User: What surface does this minibinder cover on its target, the regulatory protein RecX from Cannabaceae?

Target sequence: MENLINIKESSHGLSKLSMDRLFVQASKQWLRSRDAPKETRKTRIIRWLHYRGFSWDVISSIVKRLESSDPT

Starting binder: NELEELVKAMEEFIKFLIDILKENASPETADEKKSNFEKALKYFKEVIERNKDPKEIREVFRDILEDLMFDVLDAIEDALSQ

Here is the predicted structure of the unmutated complex.
Amino acid sequence: MENLINIKESSHGLSKLSMDRLFVQASKQWLRSRDAPKETRKTRIIRWLHYRGFSWDVISSIVKRLESSDPT
Amino acid sequence: NELEELVKAMEEFIKFLIDILKENASPETADEKKSNFEKALKYFKEVIERNKDPKEIREVFRDILEDLMFDVLDAIEDALSQ
């Protein structure tokens, strides 16, 4: 028996364009917290996306992109 | 009590932000944001119910208000760029 507790979002599978627009918004919020420790910044972004109603798949993708966009 | 005052303050701030959106962006934008702001308020009430640490509750309160304010400023900036 498996639990399907991860599948409760209304609009999972956002289009590439919608994901790109969300990433731009999230990048602005990420930049605003740049003086805080990285884990604090992640927690705040996750919270911000969560109460706006995005699925954990979408949230995870955005956070991963934000971390990957840091300079190397 | 203090927690009820925080909820009232967030409700009033949300009404203020919605009015700003109506005047400086559009009624359509204000309607779109209203749903998200109401979800933020619901989330804050859940934080109060689950968390008994007043320091953490105040930190989440401040963070949510800042997030909502920046959402409004970003929407106004986008409208002015059109």

Reply: A helical patch that mixes positive charges, including R32, R44, R47 and R52, with the aromatic rings of W48 and Y51. The binder faces it with its second and third helices. All structures and binding outcomes here are computed from models of the complex, not measured.

User: What does N36I do to the binder?

Reply: It is computed to be neutral. In helix 2, N36 only grazes the target's R52, whereas isoleucine rests against it, and the binder's D71 gains a salt bridge to R52. The extra contact brings no clear benefit, so the parent stays.

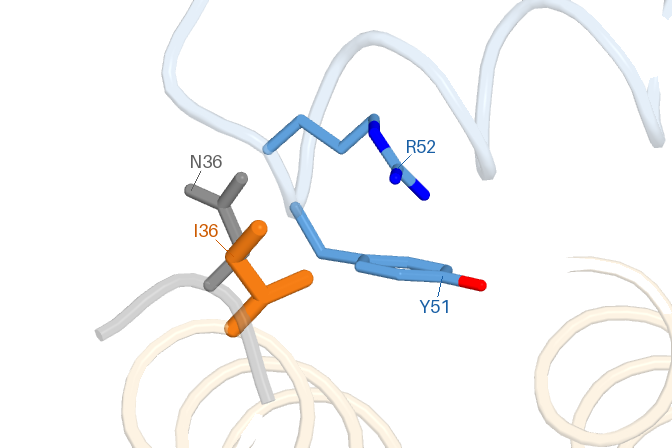
N36I near the target's Y51 and R52, with the old side chain gray, the new one orange and target residues blue. Here and below, any dashes link polar atoms that lie close in one sampled model; the description keeps to bonds found in a majority of the models.

User: How about F70M?

Reply: This mutant is a poorer predicted binder. F70, in helix 3, lies against the target's R32, and with methionine the complex has no reliable placement. An aromatic face can attract arginine's positive charge, which a flexible methionine may not match.

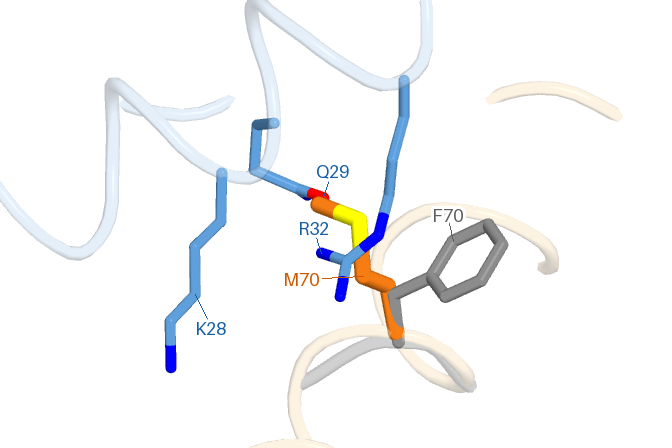
F70M laid onto the parent's pose, near the target's K28, Q29 and R32.

User: And L68M?

Reply: The prediction is essentially unchanged. Leucine and methionine both merely brush the target's Y51 from helix 3, so this hydrophobic swap is not kept.

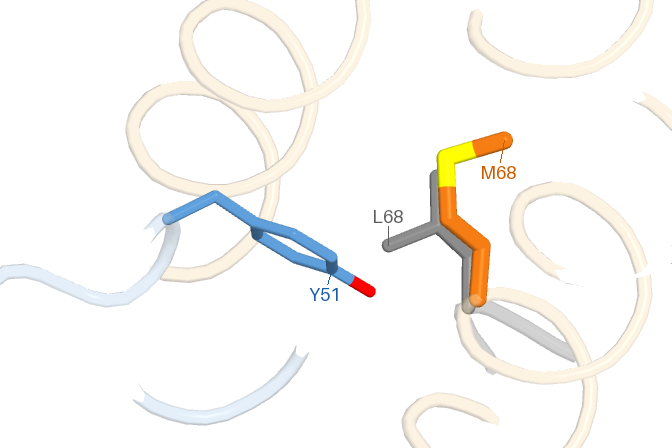
L68M beside the target's Y51.

User: What happens with D63Q?

Reply: It comes out ahead in the prediction and becomes the parent. D63, in helix 3, forms salt bridges with the target's R44 and R47. Glutamine gives up the charge but still leans on R44 and hydrogen-bonds to R47. The binder's I64, D67 and L68 gain packing against R47, R44 and Y51 respectively, while its Y43 loses Y51. The longer, neutral side chain may let the helix settle more closely.

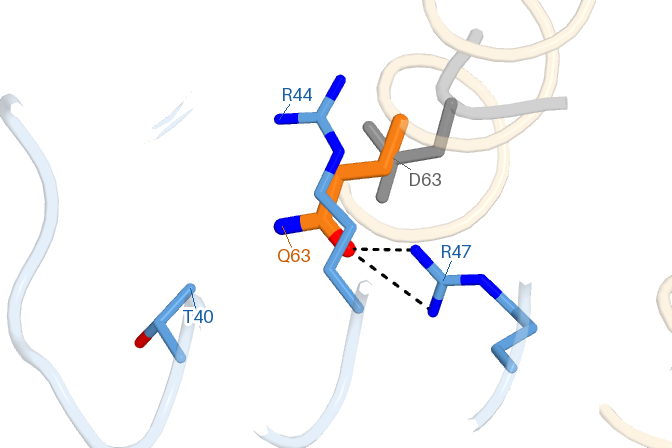
D63Q with the target's T40, R44 and R47.

User: What about E46D?

Reply: This mutation is computed to be favorable and is carried forward. Neither acid at this helix 2 position has a lasting contact with the target. Farther away, the binder's E77 gains a salt bridge to the target's K28, but the contacts do not explain how the shorter side chain brings that about.

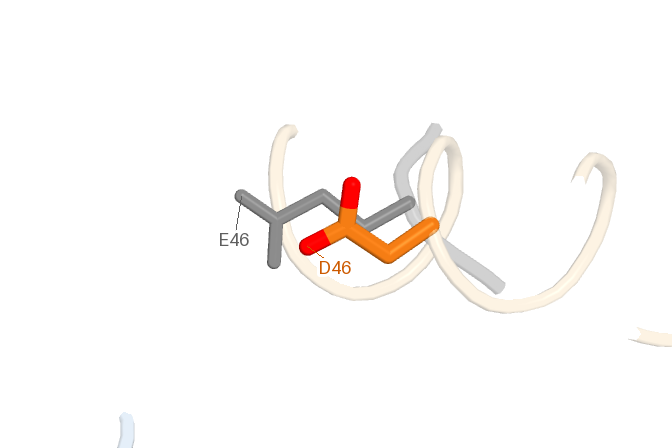
E46D, with no target residue close enough to draw.

User: How does F70M fare on this parent?

Reply: It is expected to be a much weaker binder. The ring against the target's R32 is removed, and again no dependable pose emerges. The two accepted mutations do not compensate.

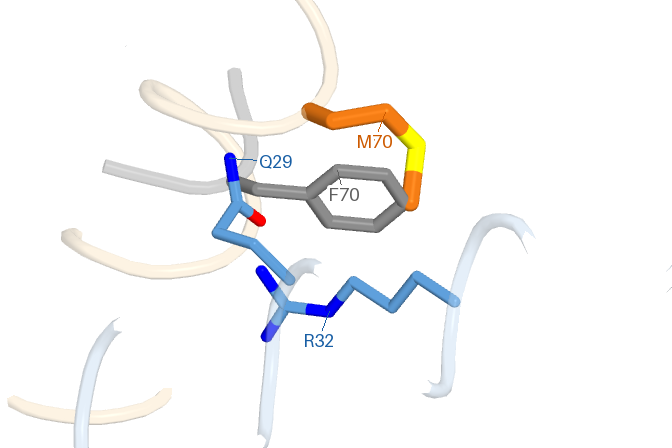
F70M near the target's Q29 and R32.

User: And E77K?

Reply: It comes out behind in the prediction. E77, in helix 3, pairs with the target's K28, while lysine finds no steady partner. A salt bridge from the binder's D74 to K28 also disappears. Placing a positive charge near another probably accounts for the loss.

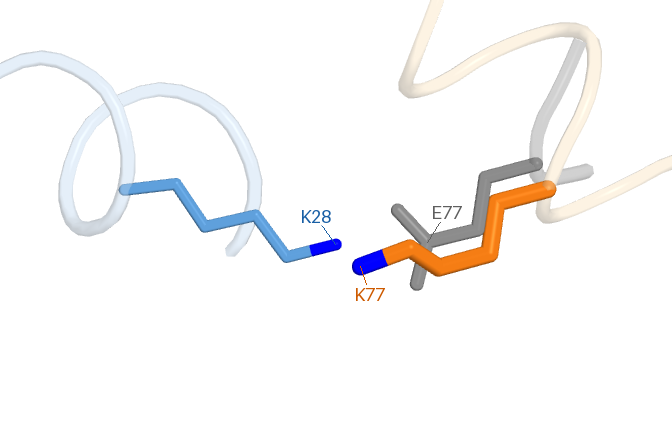
E77K and the target's K28.

User: What does reverting with Q63D do?

Reply: The reversion is computed to be strongly unfavorable. Aspartate keeps the packing and backbone hydrogen bond with the target's R44 and adds a salt bridge there, but the hydrogen bond to R47 goes. The binder's D67 also loses its packing on W48, and its D74 the bridge to K28. Even between two arginines, reach and fit seem to matter more than charge.

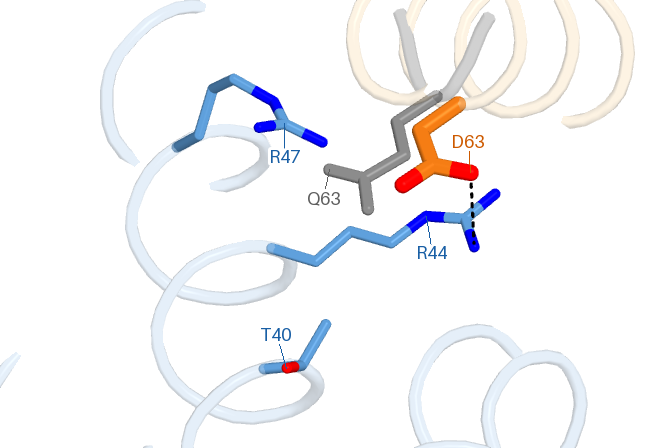
Q63D with the target's T40, R44 and R47.

User: What about F70I?

Reply: The mutant is a far poorer predicted binder, with no trustworthy pose. Isoleucine is hydrophobic but branched, and offers the target's R32 no flat face. Together with the methionine results, this suggests hydrophobicity alone is not enough.

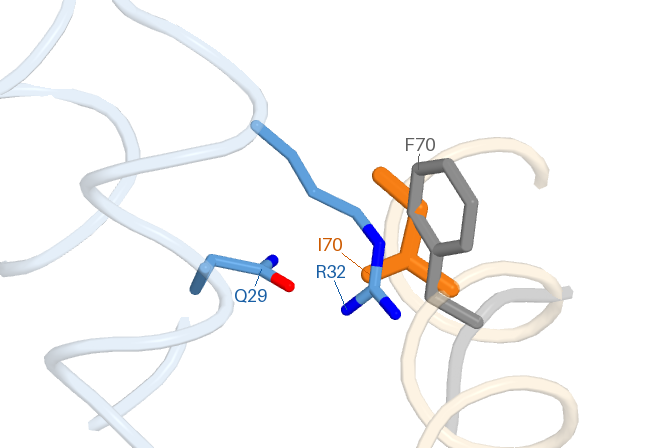
F70I near the target's Q29 and R32.

User: How does F70Y+D74T do?

Reply: The pair comes out far behind in the prediction. In the parent, F70 rests on the target's R32 and D74, a helical turn away, bridges K28 and R32. The mutant cannot be placed with confidence. Tyrosine preserves the ring while threonine removes the charge, making D74T the likelier cause, though the two are not separated.

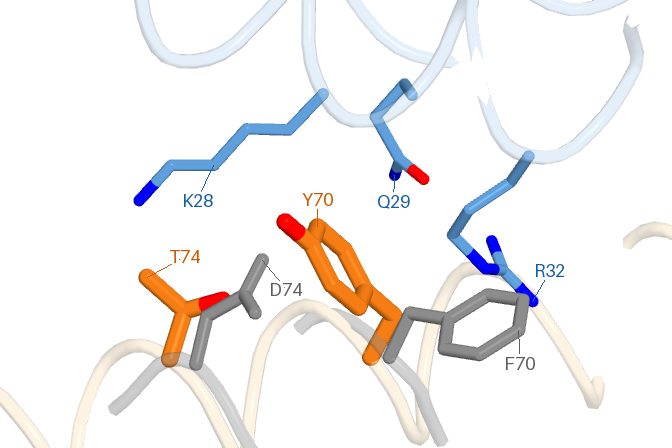
F70Y+D74T near the target's K28, Q29 and R32.

User: And Y43I+F70Y?

Reply: This mutant is expected to be a much stronger binder, and it becomes the parent. In helix 2, Y43 packs only against the target's R47, whereas isoleucine nestles against R47, H50 and Y51. The binder's N36 also picks up Y51, and Y70 lies on R32 as phenylalanine did. The compact isoleucine may fit the ring pair better, but neither mutation can be credited alone. Tyrosine is evidently acceptable at 70 here, which adds to the suspicion of D74T.

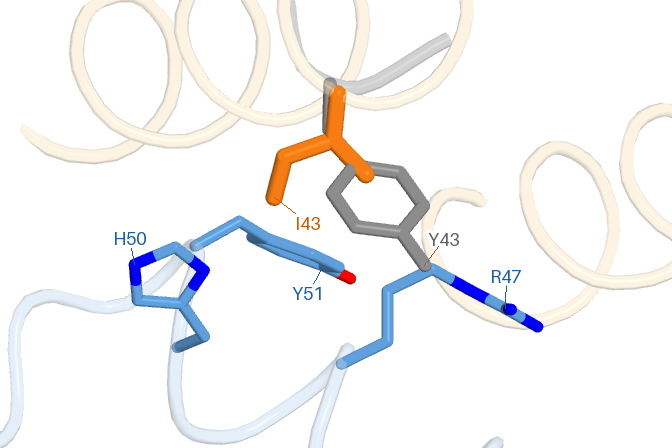
Y43I with the target's R47, H50 and Y51.

User: What comes of D67T+D74I?

Reply: A far poorer predicted binder, whose pose is uncertain. In helix 3, D67 hydrogen-bonds to the target's Q29, packs against R44 and W48 and forms a salt bridge with R44, while D74 bridges K28 and R32. Both replacements are uncharged and beta-branched, so they could cost charge pairing and helix stability. Their separate shares are unknown.

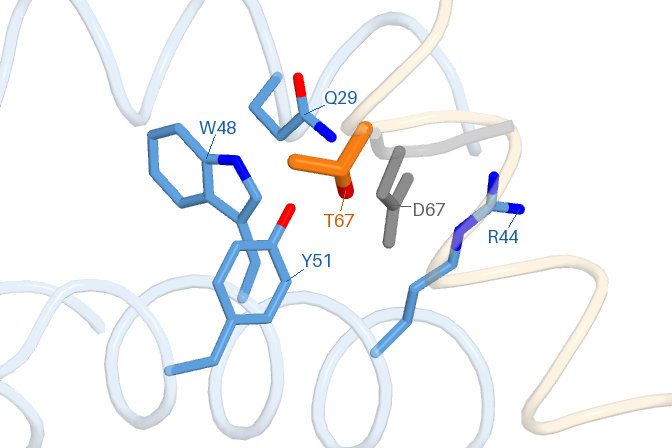
D67T laid onto the parent's pose, near the target's Q29, R44, W48 and Y51.

User: What about A40V+Y70F?

Reply: The combination is computed to be highly unfavorable, and no convincing pose remains. A40, in helix 2, sits against the target's Y51, and Y70 against R32. Phenylalanine served in earlier parents, so valine may be crowding Y51, but the loss of tyrosine's hydroxyl could contribute too.

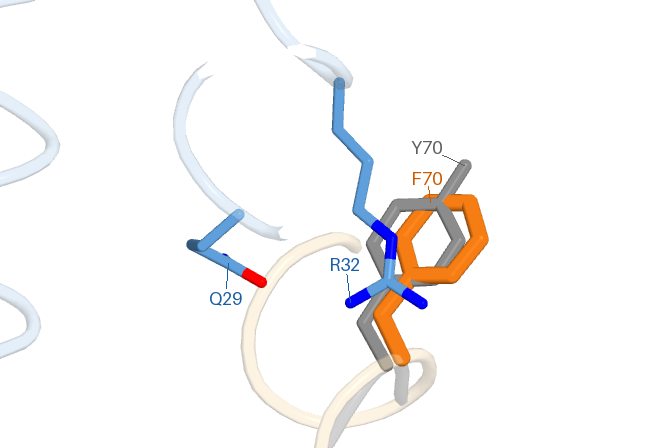
Y70F laid onto the parent's pose, near the target's Q29 and R32.

User: And K39R?

Reply: It comes out level in the prediction, so the parent stands. Both side chains pack against the target's Y51 from helix 2. Arginine adds a hydrogen bond to that residue's backbone, and the binder's D71 gains packing on Y51, without a clear advantage overall.

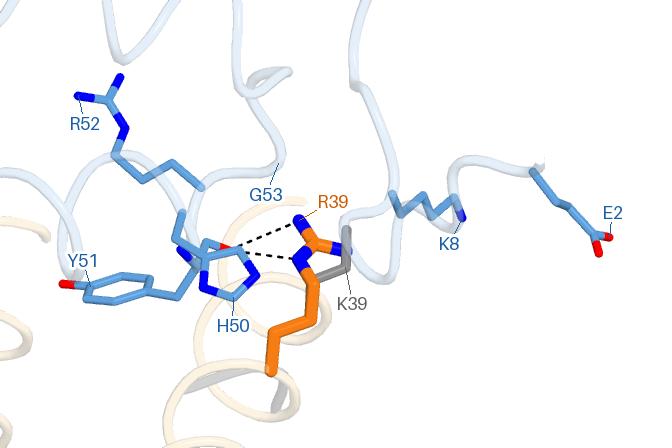
K39R near the target's H50, Y51, R52 and G53.

User: What does D71P do?

Reply: It gives a much poorer predicted binder, with no reliable pose. D71 hydrogen-bonds to the target's W48 and Y51. Proline cannot make those side-chain bonds and tends to kink a helix, so lost contacts and a distorted helix 3 are both plausible causes.

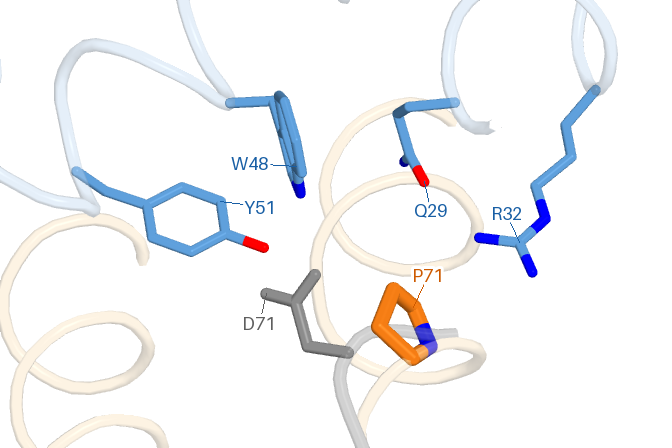
D71P laid onto the parent's pose, near the target's Q29, R32, W48 and Y51.

User: How about Y70K?

Reply: This mutant falls far behind in the prediction and has no well-defined placement. Lysine removes the ring that rests on the target's R32 and puts a positive charge there, which probably repels the arginine.

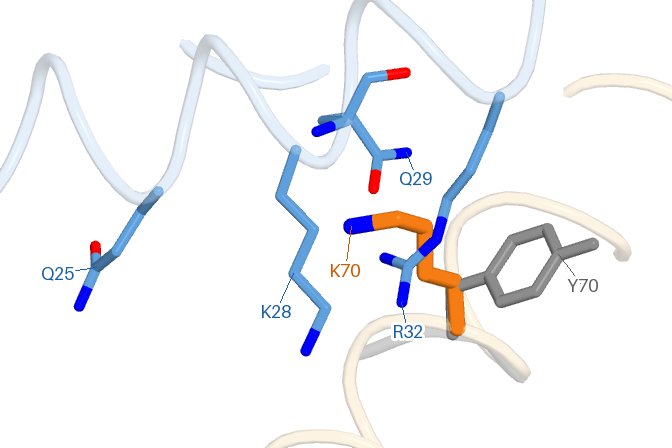
Y70K laid onto the parent's pose, near the target's Q25, K28, Q29 and R32.

User: Which design is best overall?

Reply: The one carrying Y43I+E46D+D63Q+F70Y. It is expected to be a much stronger binder than the start, and its interface is modelled with confidence.

Its sequence: NELEELVKAMEEFIKFLIDILKENASPETADEKKSNFEKALKIFKDVIERNKDPKEIREVFRQILEDLMYDVLDAIEDALSQ

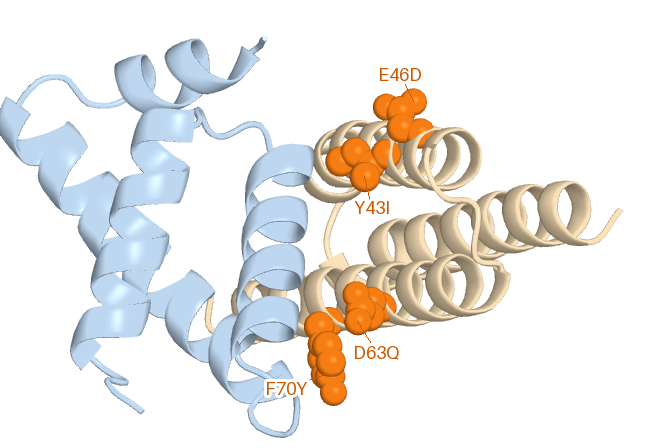
The final complex, with the target pale blue, the binder pale orange and side chains that differ from the start as orange spheres.

User: So what does this target want from a binder?

Reply: The predictions favor an acidic face on helix 3, with the binder's E66 and D67 meeting the target's R44, D74 meeting K28 and R32, and E77 meeting K28. D71 supplies hydrogen bonds to W48 and Y51. Binder position 70 needs an aromatic ring against R32, and position 63 does better with neutral glutamine than with aspartate.

On helix 2, the favored arrangement is a small A40 against the target's Y51 and a compact hydrophobic I43 against R47, H50 and Y51, though both were tested only in paired mutations. Aspartate is preferred at 46 for unclear reasons, and the swaps tried at 36, 39 and 68 matter little.

The predictions argue against methionine, isoleucine or lysine at 70, lysine at 77 and proline at 71. With less certainty, they also discourage added bulk at 40 and removing the acids at 67 and 74.